# Shaping a nanobody against a dienelactone hydrolase domain

The target is a dienelactone hydrolase domain-containing protein from an Acidobacteriota bacterium.

Target sequence: MLSYKSQDKNIGVVVYEPQRSGTFPALLVIHGSSGPVSSFVGAYAQQLANLAYVVFFVRYFDATGTIWASISGIRTDFITWLVTLADAVTFVERHPKVDPRRIGMLGVSLGGYLSLSLASKDRRITAVASLMAGMPPEIVAETTYMPPTLLLHGEADATVPISEALVVESLLKRLGTKHELKIYPDRDIASRVWRKWTLLREHCVF

Starting nanobody, numbered sequentially along the chain: DVQLVESGGGLVQPGGSLRLSCAASESISDDYYDAWYRQGPGEQRELVAVIFYGGTTAYADSVKGRFTISRDNAKNMVYLLMSNLRPEDTAVYYCNRRSGGPWGQGTQVTVSS

Co-folded model of the target and the binder:
């Protein structure tokens, strides 16, 4: 496990690399509010590396010492995590196997909110995908730019209502951003993400 | 190698305003954000405001609507305009653009009636 400094804290990063030489697109994987141990998205990280991505699983809760984020904790720490993830992009773009012109983010729940929000602010991010997430309303209101965006959402998600993704889709249509919203009727979204990562590749010109 | 020098702090009454300045020794065009932090008595340093390279901003919930971060790239300056100041805003304020990099001495802001 590698690390980088952000805001006087060491931030852990698990890196999965293609086995061959060369430079490759990068994908930052951003876990949800239950932390990195509980994230199902990390289970697919090695499969993505086998398809010639350099995958970075970022333990951004290290910036705050958080184990499980509450709603009030999310409000307090969101800006700190945005900076933590901007610093992650700086760390990633300097990796010898990474093509700095092809950096994508994939976030789940809280990680999806963070990834979409940062993508609206940091042009180094060339594509973003979110699972079961949205954007804070104040950021939606101020956003004038988004990179190509993939929104994945389970129809029956009780924690993050589908309306959160629909608000983001409305923003993307207003901006003229290349995007897709995919709604799944069940909660087995993790296996379906694999099939849609080809689409993320196409959006990022990976 | 980048040195950041904070200035503009002082003593102010509640409801008052101050503008903090951060002078950088090198161009800011290669960095992706500038940020202001503060550290109150007995507290850990906390992020207050950030401005990203394209000019978009974000703020801590405690200062939203009262503080404004801005940047003048031609002068290598970053500013924090603080209005409607409260006693809980009393802190040493620091600017930073490099995570884990050296901190400056900061500038003291004291809000007291």
């Amino acid at each position: 496990m590698l690390s980088y400094k952000s805001q006087d804290k060491n931030i852990g990063v698990v890196v999965y690399e293609p086995q061959r030489s060369g430079t490759f697109p990068a994908l930052l994987v951003i876990h949800g509010s239950s932390g990195p141990v509980s994230s199902f998205v990390g289970a697919y990280a090695q499969q993505l590396a086998n398809l010639a991505y350099v995958v970075f699983f970022v333990r951004y809760f290290d910036a705050t010492g958080t184990i499980w984020a509450s709603i009030s904790g999310i409000r307090t720490d969101f800006i700190t995590w945005l900076v933590t993830l901007a610093d992650a992009v700086t760390f990633v773009e300097r990796h010898p196997k990474v093509d700095p012109r092809r950096i994508g983010m994939l976030g789940v729940s809280l990680g999806g909110y963070l990834s979409l929000s940062l993508a609206s602010k940091d042009r180094r991010i060339t594509a973003v995908a979110s699972l079961m997430a949205g954007m804070p309303p104040e950021i939606v209101a101020e956003t004038t730019y988004m990179p190509p965006t993939l929104l994945l959402h389970g129809e029956a998600d009780a924690t993050v209502p589908i309306s959160e993704a629909l608000v983001v889709e409305s923003l993307l249509k207003r901006l003229g951003t290349k995007h897709e919203l995919k709604i799944y009727p069940d909660r087995d979204i993790a296996s379906r993400v694999w099939r849609k990562w080809t689409l993320l590749r196409e959006h990022c010109v990976f | 190698d980048v040195q950041l020098v904070e200035s503009g702090g002082g003593l102010v009454q509640p409801g008052g305003s101050l503008r903090l300045s951060c002078a950088a020794s090198e161009s800011i065009s290669d960095d992706y954000y500038d940020a202001w932090y503060r550290q109150g008595p007995g507290e850990q340093r906390e992020l207050v405001a950030v401005i990203f390279y394209g000019g978009t901003t974000a703020y801590a919930d405690s200062v939203k609507g009262r503080f404004t971060i801005s940047r003048d790239n031609a002068k290598n300056m970053v500013y924090l305009l603080m209005s409607n100041l409260r006693p809980e805003d009393t802190a040493v304020y620091y600017c930073n653009r490099r995570s884990g990099g050296p901190w400056g001495q900061g500038t003291q802001v004291t809000v007291s009636s």

Every structure and binding outcome here is a computed prediction rather than a measurement.

## The CDR1 and CDR2 aromatics

Q: In the starting nanobody, our initial baseline, F52 in CDR2 rests against target L118 and K121, while S99 in CDR3 touches target S6 and hydrogen-bonds to D87. What is the expected affinity change for F52N/S99D?

A: A large decrease, with no reliable bound structure. Losing the ring and placing an acid near target D87 are both plausible causes.

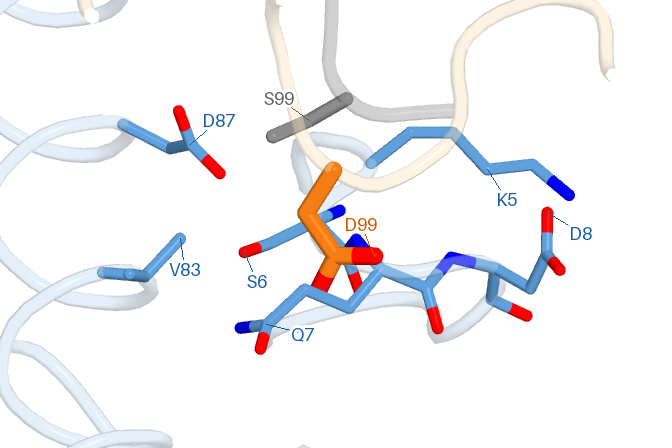
S99D overlaid on the baseline pose near target S6 and D87, with the old side chain gray, the new one orange and target residues blue. Dashes in these pictures mark polar contacts in a single prediction; the description keeps to bonds found in a majority of the models.

Q: Binder Y33 lies against target V83, A86 and D87, hydrogen-bonding to the last, and binder Y59 grazes target I79. True or false: with Y33H/Y59N, predicted binding falls below the baseline's.

A: False; it is predicted to bind about as well. H33 only skims the same three residues, N59 still grazes I79, and binder S99 loses its packing against target S6. These thinner contacts don't explain the tie. The baseline stays.

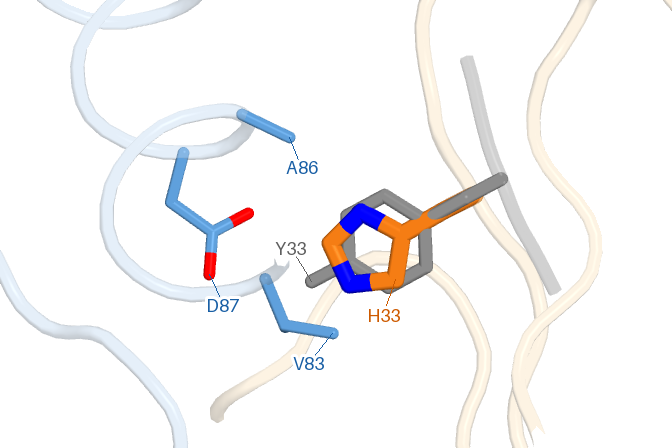
Y33H beside target V83, A86 and D87.

Q: Binder Y32 in CDR1 leans on target R124, and V50 in CDR2 meets target I79 and V83. In what direction, if any, would Y32H/V50F move predicted binding?

A: Sharply downward. No dependable pose emerges. Phenylalanine may be too bulky where valine fits against the target helix, though Y32H could also contribute.

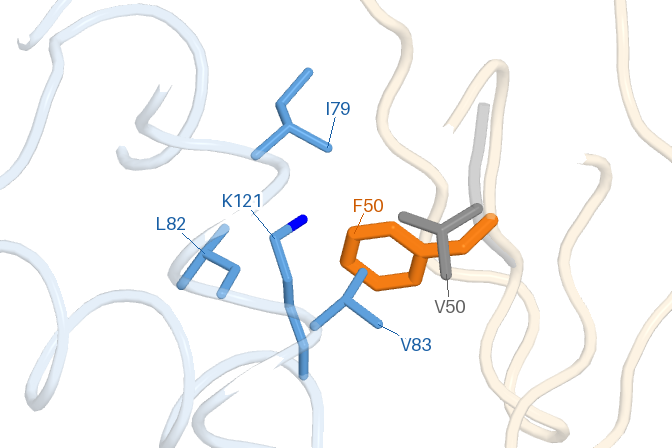
V50F with target I79, L82, V83 and K121.

Q: Is predicted binding enhanced by Y32R/F52Q, which replaces the rings touching target R124 and the L118/K121 patch, respectively?

A: No, it is greatly diminished, and the nanobody's placement is uncertain. Arginine may repel target R124, while glutamine offers L118 little nonpolar surface.

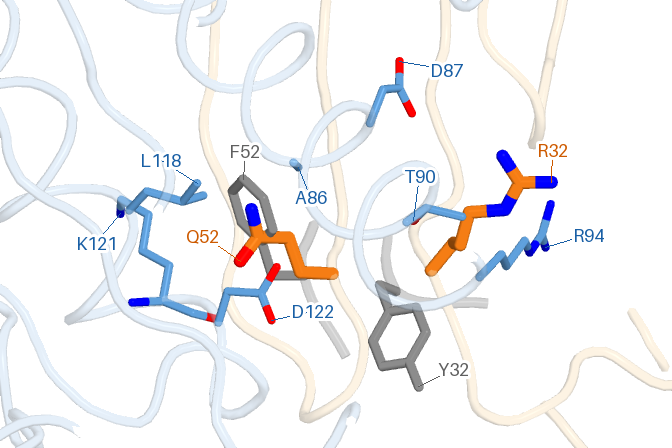
Y32R/F52Q amid target D87, R94, L118, K121 and D122.

Q: Y33K/F52M removes the tyrosine bonded to target D87 and the phenylalanine on target L118 and K121. Is this variant predicted to bind worse than the baseline?

A: Yes, far worse, with no trustworthy complex to inspect. Lysine could pair with an acid and methionine is hydrophobic, but these flexible chains may fill the space less well than rings.

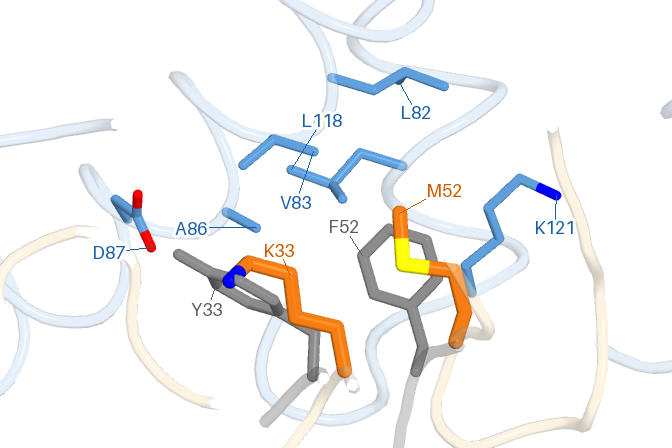
Y33K/F52M near target V83, D87, L118 and K121.

## The flanks of the hydrophobic patch

Q: Binder Y32 contacts target R124, and the backbone of T57 in CDR2 hydrogen-bonds to target K121. What affinity change is expected for Y32D/T57Q?

A: A large decrease. Q57 keeps the backbone bond, but D32 finds no lasting partner, binder Y33 loses target A86, and binder D31 ends up near target E93. Lost packing and repulsion between acids probably both cost something.

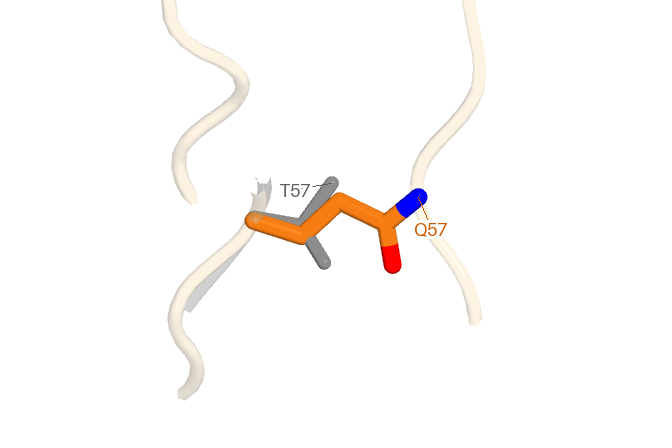
T57Q, with no target residue close enough to draw.

Q: T56 in CDR2 sits against target K121, while G100 in CDR3 brushes target K5, Q7 and D8. True or false: with T56L/G100L, the nanobody is no longer predicted to bind as well as the baseline.

A: True, modelled binding is weaker. L56 retains the K121 contact, whereas L100 now brushes target T90 and R94. Replacing a flexible glycine may redirect CDR3, although neither mutation is tested alone.

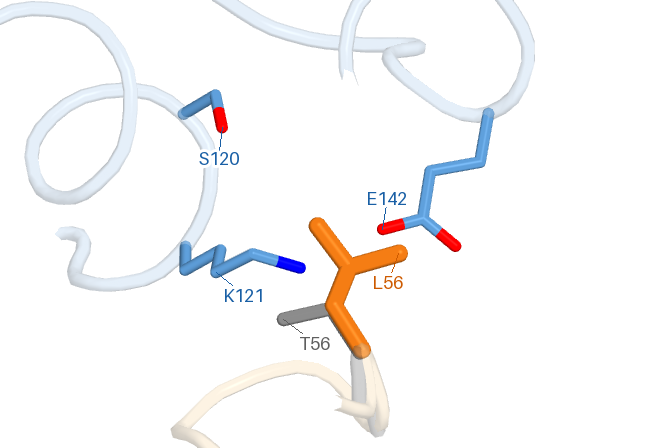
T56L beside target S120, K121 and E142.

Q: In CDR2, F52 covers target L118 and K121, and A58 touches target I79. Which way, if any, would F52D/A58E move predicted binding?

A: Steeply downward, leaving no convincing pose. Both mutations put acids against hydrophobic target residues, where shedding water from a charge is likely to be expensive.

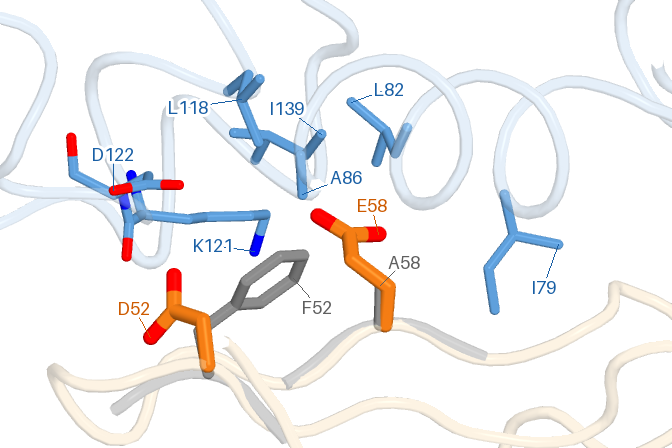
F52D/A58E overlaid on the baseline pose near target I79, L82, L118 and K121.

Q: Binder Y32 rests on target R124, and binder A58 on target I79. Does Y32I/A58T enhance predicted binding?

A: Yes, it is enhanced, and this variant becomes the baseline. I32 reaches target D122 as well as R124, and T58 keeps I79. Binder T56 picks up target E142, although framework D61 loses its salt bridge to target R75. Compact, branched side chains may fit these surfaces more closely, but the credit belongs to the pair.

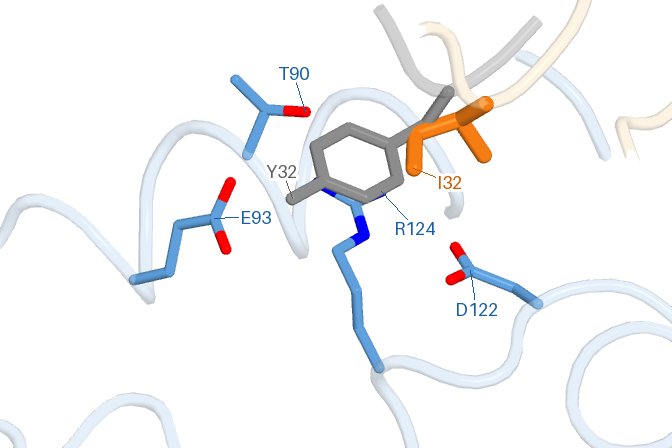
Y32I with target T90, E93, D122 and R124.

## The target's 120–124 stretch and nearby charges

Q: G54 in CDR2 has no stable target contact, and R98 in CDR3 sits near the similarly charged target R94. Is G54N/R98D predicted to bind worse than the baseline?

A: No, it is predicted to bind better, and both mutations carry forward. N54 hydrogen-bonds to the backbone of target S120, while D98 just brushes target D87. Binder Y53 gains target D122 and R123, and the D61 salt bridge to target R75 returns. The new bond and relief of repulsion with R94 may both help.

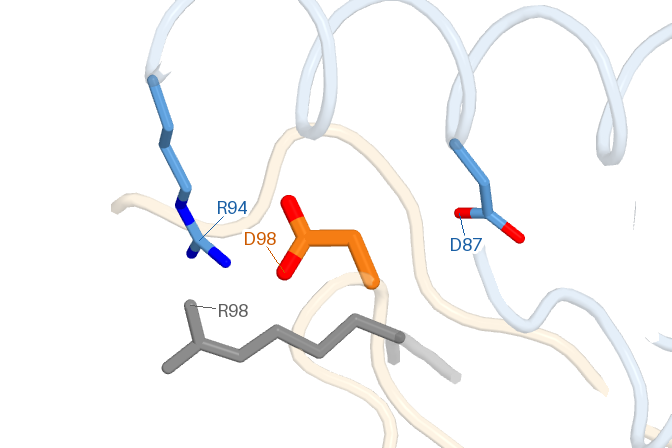
R98D near target D87 and R94.

Q: Binder N54 bonds to the target backbone at S120, and binder T57 now only skims target K121 and E142. What is the expected affinity change for N54K/T57Y?

A: A decrease. K54 merely grazes target T144, and Y57 grazes E142. Binder I32 and Y53 lose target D122, and binder F52 loses target L118. Y53 gains hydrogen bonds to target K121 and R123, but these apparently cannot offset the lost packing and S120 bond.

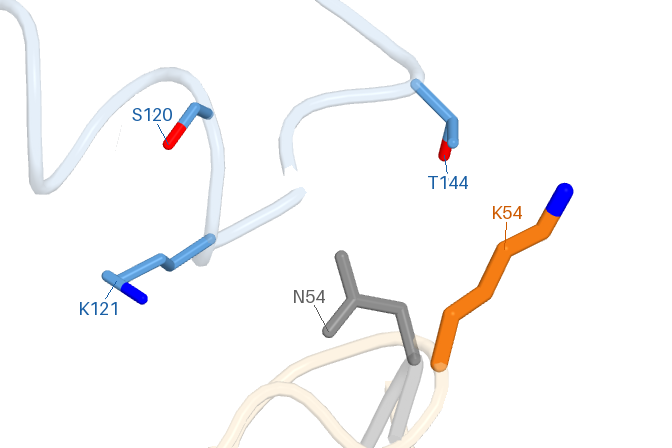
N54K with target S120, K121 and T144.

Q: Binder I32 nestles against target D122 and R124, while binder T56 hydrogen-bonds to target K121 and touches E142. True or false: I32L/T56K is predicted to bind less well than the baseline.

A: True, and by a wide margin. Without a credible pose, the cause is uncertain. Lysine may be repelled by target K121 despite the nearby E142, or leucine's different branching may fit poorly.

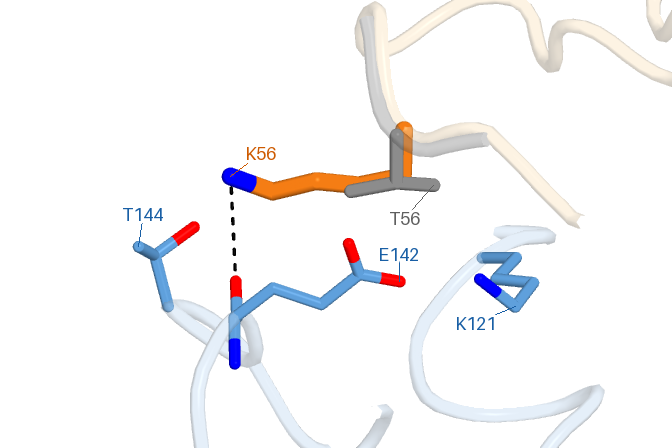
T56K near target K121, E142 and T144.

Q: In CDR1, I32 contacts target D122 and R124, and Y33 spans target V83, A86 and D87. In what direction, if any, would I32Y/Y33H shift predicted binding?

A: Far downward. Y32 has no persistent contact, while H33 keeps target A86 and the D87 hydrogen bond but loses V83. Since Y33H is tolerated alongside Y59N, suspicion falls on losing isoleucine, or on changing both neighbours together.

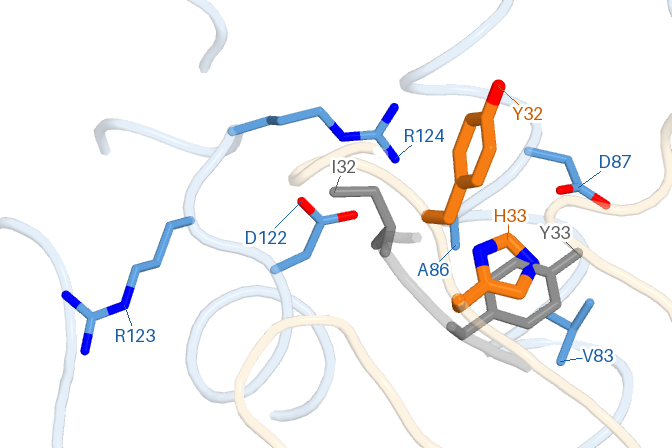
I32Y/Y33H with target V83, A86, D87 and the D122–R124 loop.

## The surface around target L118

Q: D30 in CDR1 lightly touches target R123, and binder F52 lies on target L118 and K121. Is predicted binding enhanced by D30S/F52Q?

A: No, it is much diminished, with no reliable bound arrangement. D30 contributes little contact, so losing the ring is the likelier cause, in line with the earlier nonaromatic replacements at 52.

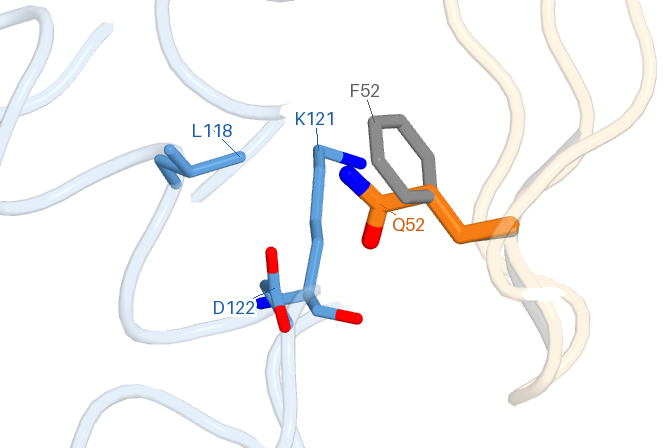
F52Q beside target L118, K121 and D122.

Q: F52W/T56L changes the ring on target L118 and K121, plus the threonine that bonds to K121 and touches target E142. Is this variant expected to bind worse than the baseline?

A: No, better, and it becomes the baseline. W52 keeps both contacts and adds target L82 and A86. L56 gives up the hydrogen bond but stays against E142. Binder I32 also gains target R123, and binder Y53 gains target K121. The larger ring plausibly helps by bridging two target helices, though no variant isolates its effect.

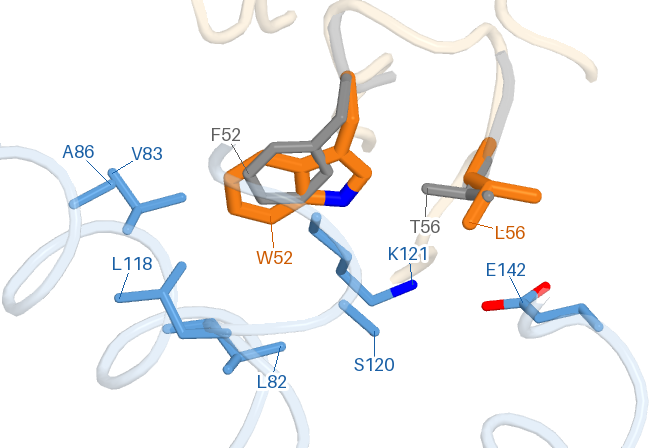
F52W/T56L among target L82, A86, L118, K121 and E142.

Q: Binder W52 spans target L82, A86, L118 and K121, while binder T57 grazes target E142. What affinity change is expected for W52Y/T57Y?

A: A large decrease, so the baseline stands. Y52 sits on target I79 and V83 instead, and Y57 makes no consistent contact. Binder D30, I32 and Y53 each lose a contact with target D122 or R123. The smaller ring may fail to bridge the helices, and bulk at 57 may also disturb CDR2.

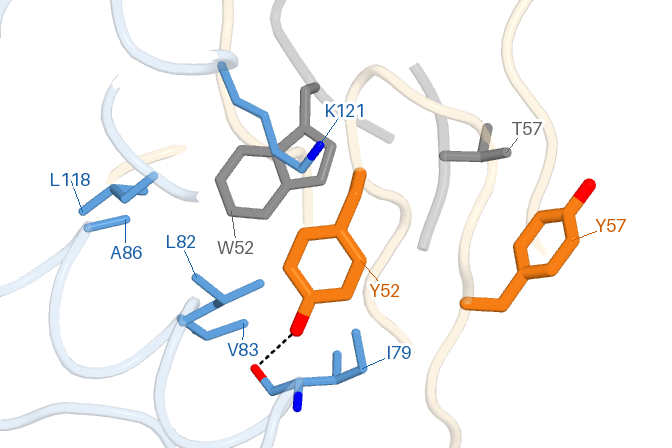
W52Y/T57Y with target I79, L82, V83, A86, L118 and K121.

## The whole interface

The best design carries Y32I/F52W/G54N/T56L/A58T/R98D. It is predicted to bind far better than the starting nanobody, with a confidently modelled interface.

Final sequence: DVQLVESGGGLVQPGGSLRLSCAASESISDDIYDAWYRQGPGEQRELVAVIWYNGLTTYADSVKGRFTISRDNAKNMVYLLMSNLRPEDTAVYYCNRDSGGPWGQGTQVTVSS

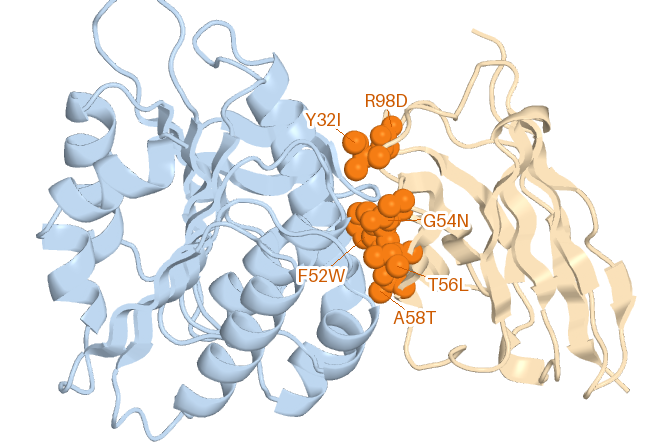
The final complex, with the target pale blue, the binder pale orange and side chains that differ from the start as orange spheres.

The predictions favor a hydrophobic centre with well-placed polar contacts around it, though paired mutations make each single-position preference an inference. Binder position 52 suits a large, mostly nonpolar aromatic, with tryptophan reaching from target L82 and A86 to L118 and K121. Beside it, binder L47 and V50 cover target I79 and V83, a small T58 adds contact with I79, and Y33 combines packing with a hydrogen bond to target D87.

Along the target's 120–124 stretch, the favored binder has isoleucine at 32, Y53 for packing, and asparagine at 54 to bond with the backbone. Leucine is accommodated at 56, and aspartate at 98 removes a positive charge near target R94. The unmutated framework contributes too: Y37, R45 and W103 meet target Q7 and D8, and D61 meets target R75.

The predictions disfavor every variant that puts something other than phenylalanine or tryptophan at 52, or enlarges T57. They also suggest avoiding bulk at binder positions 50 and 100, charges at 32 and 58, and added like charges facing the target, such as lysine at 56 beside its K121.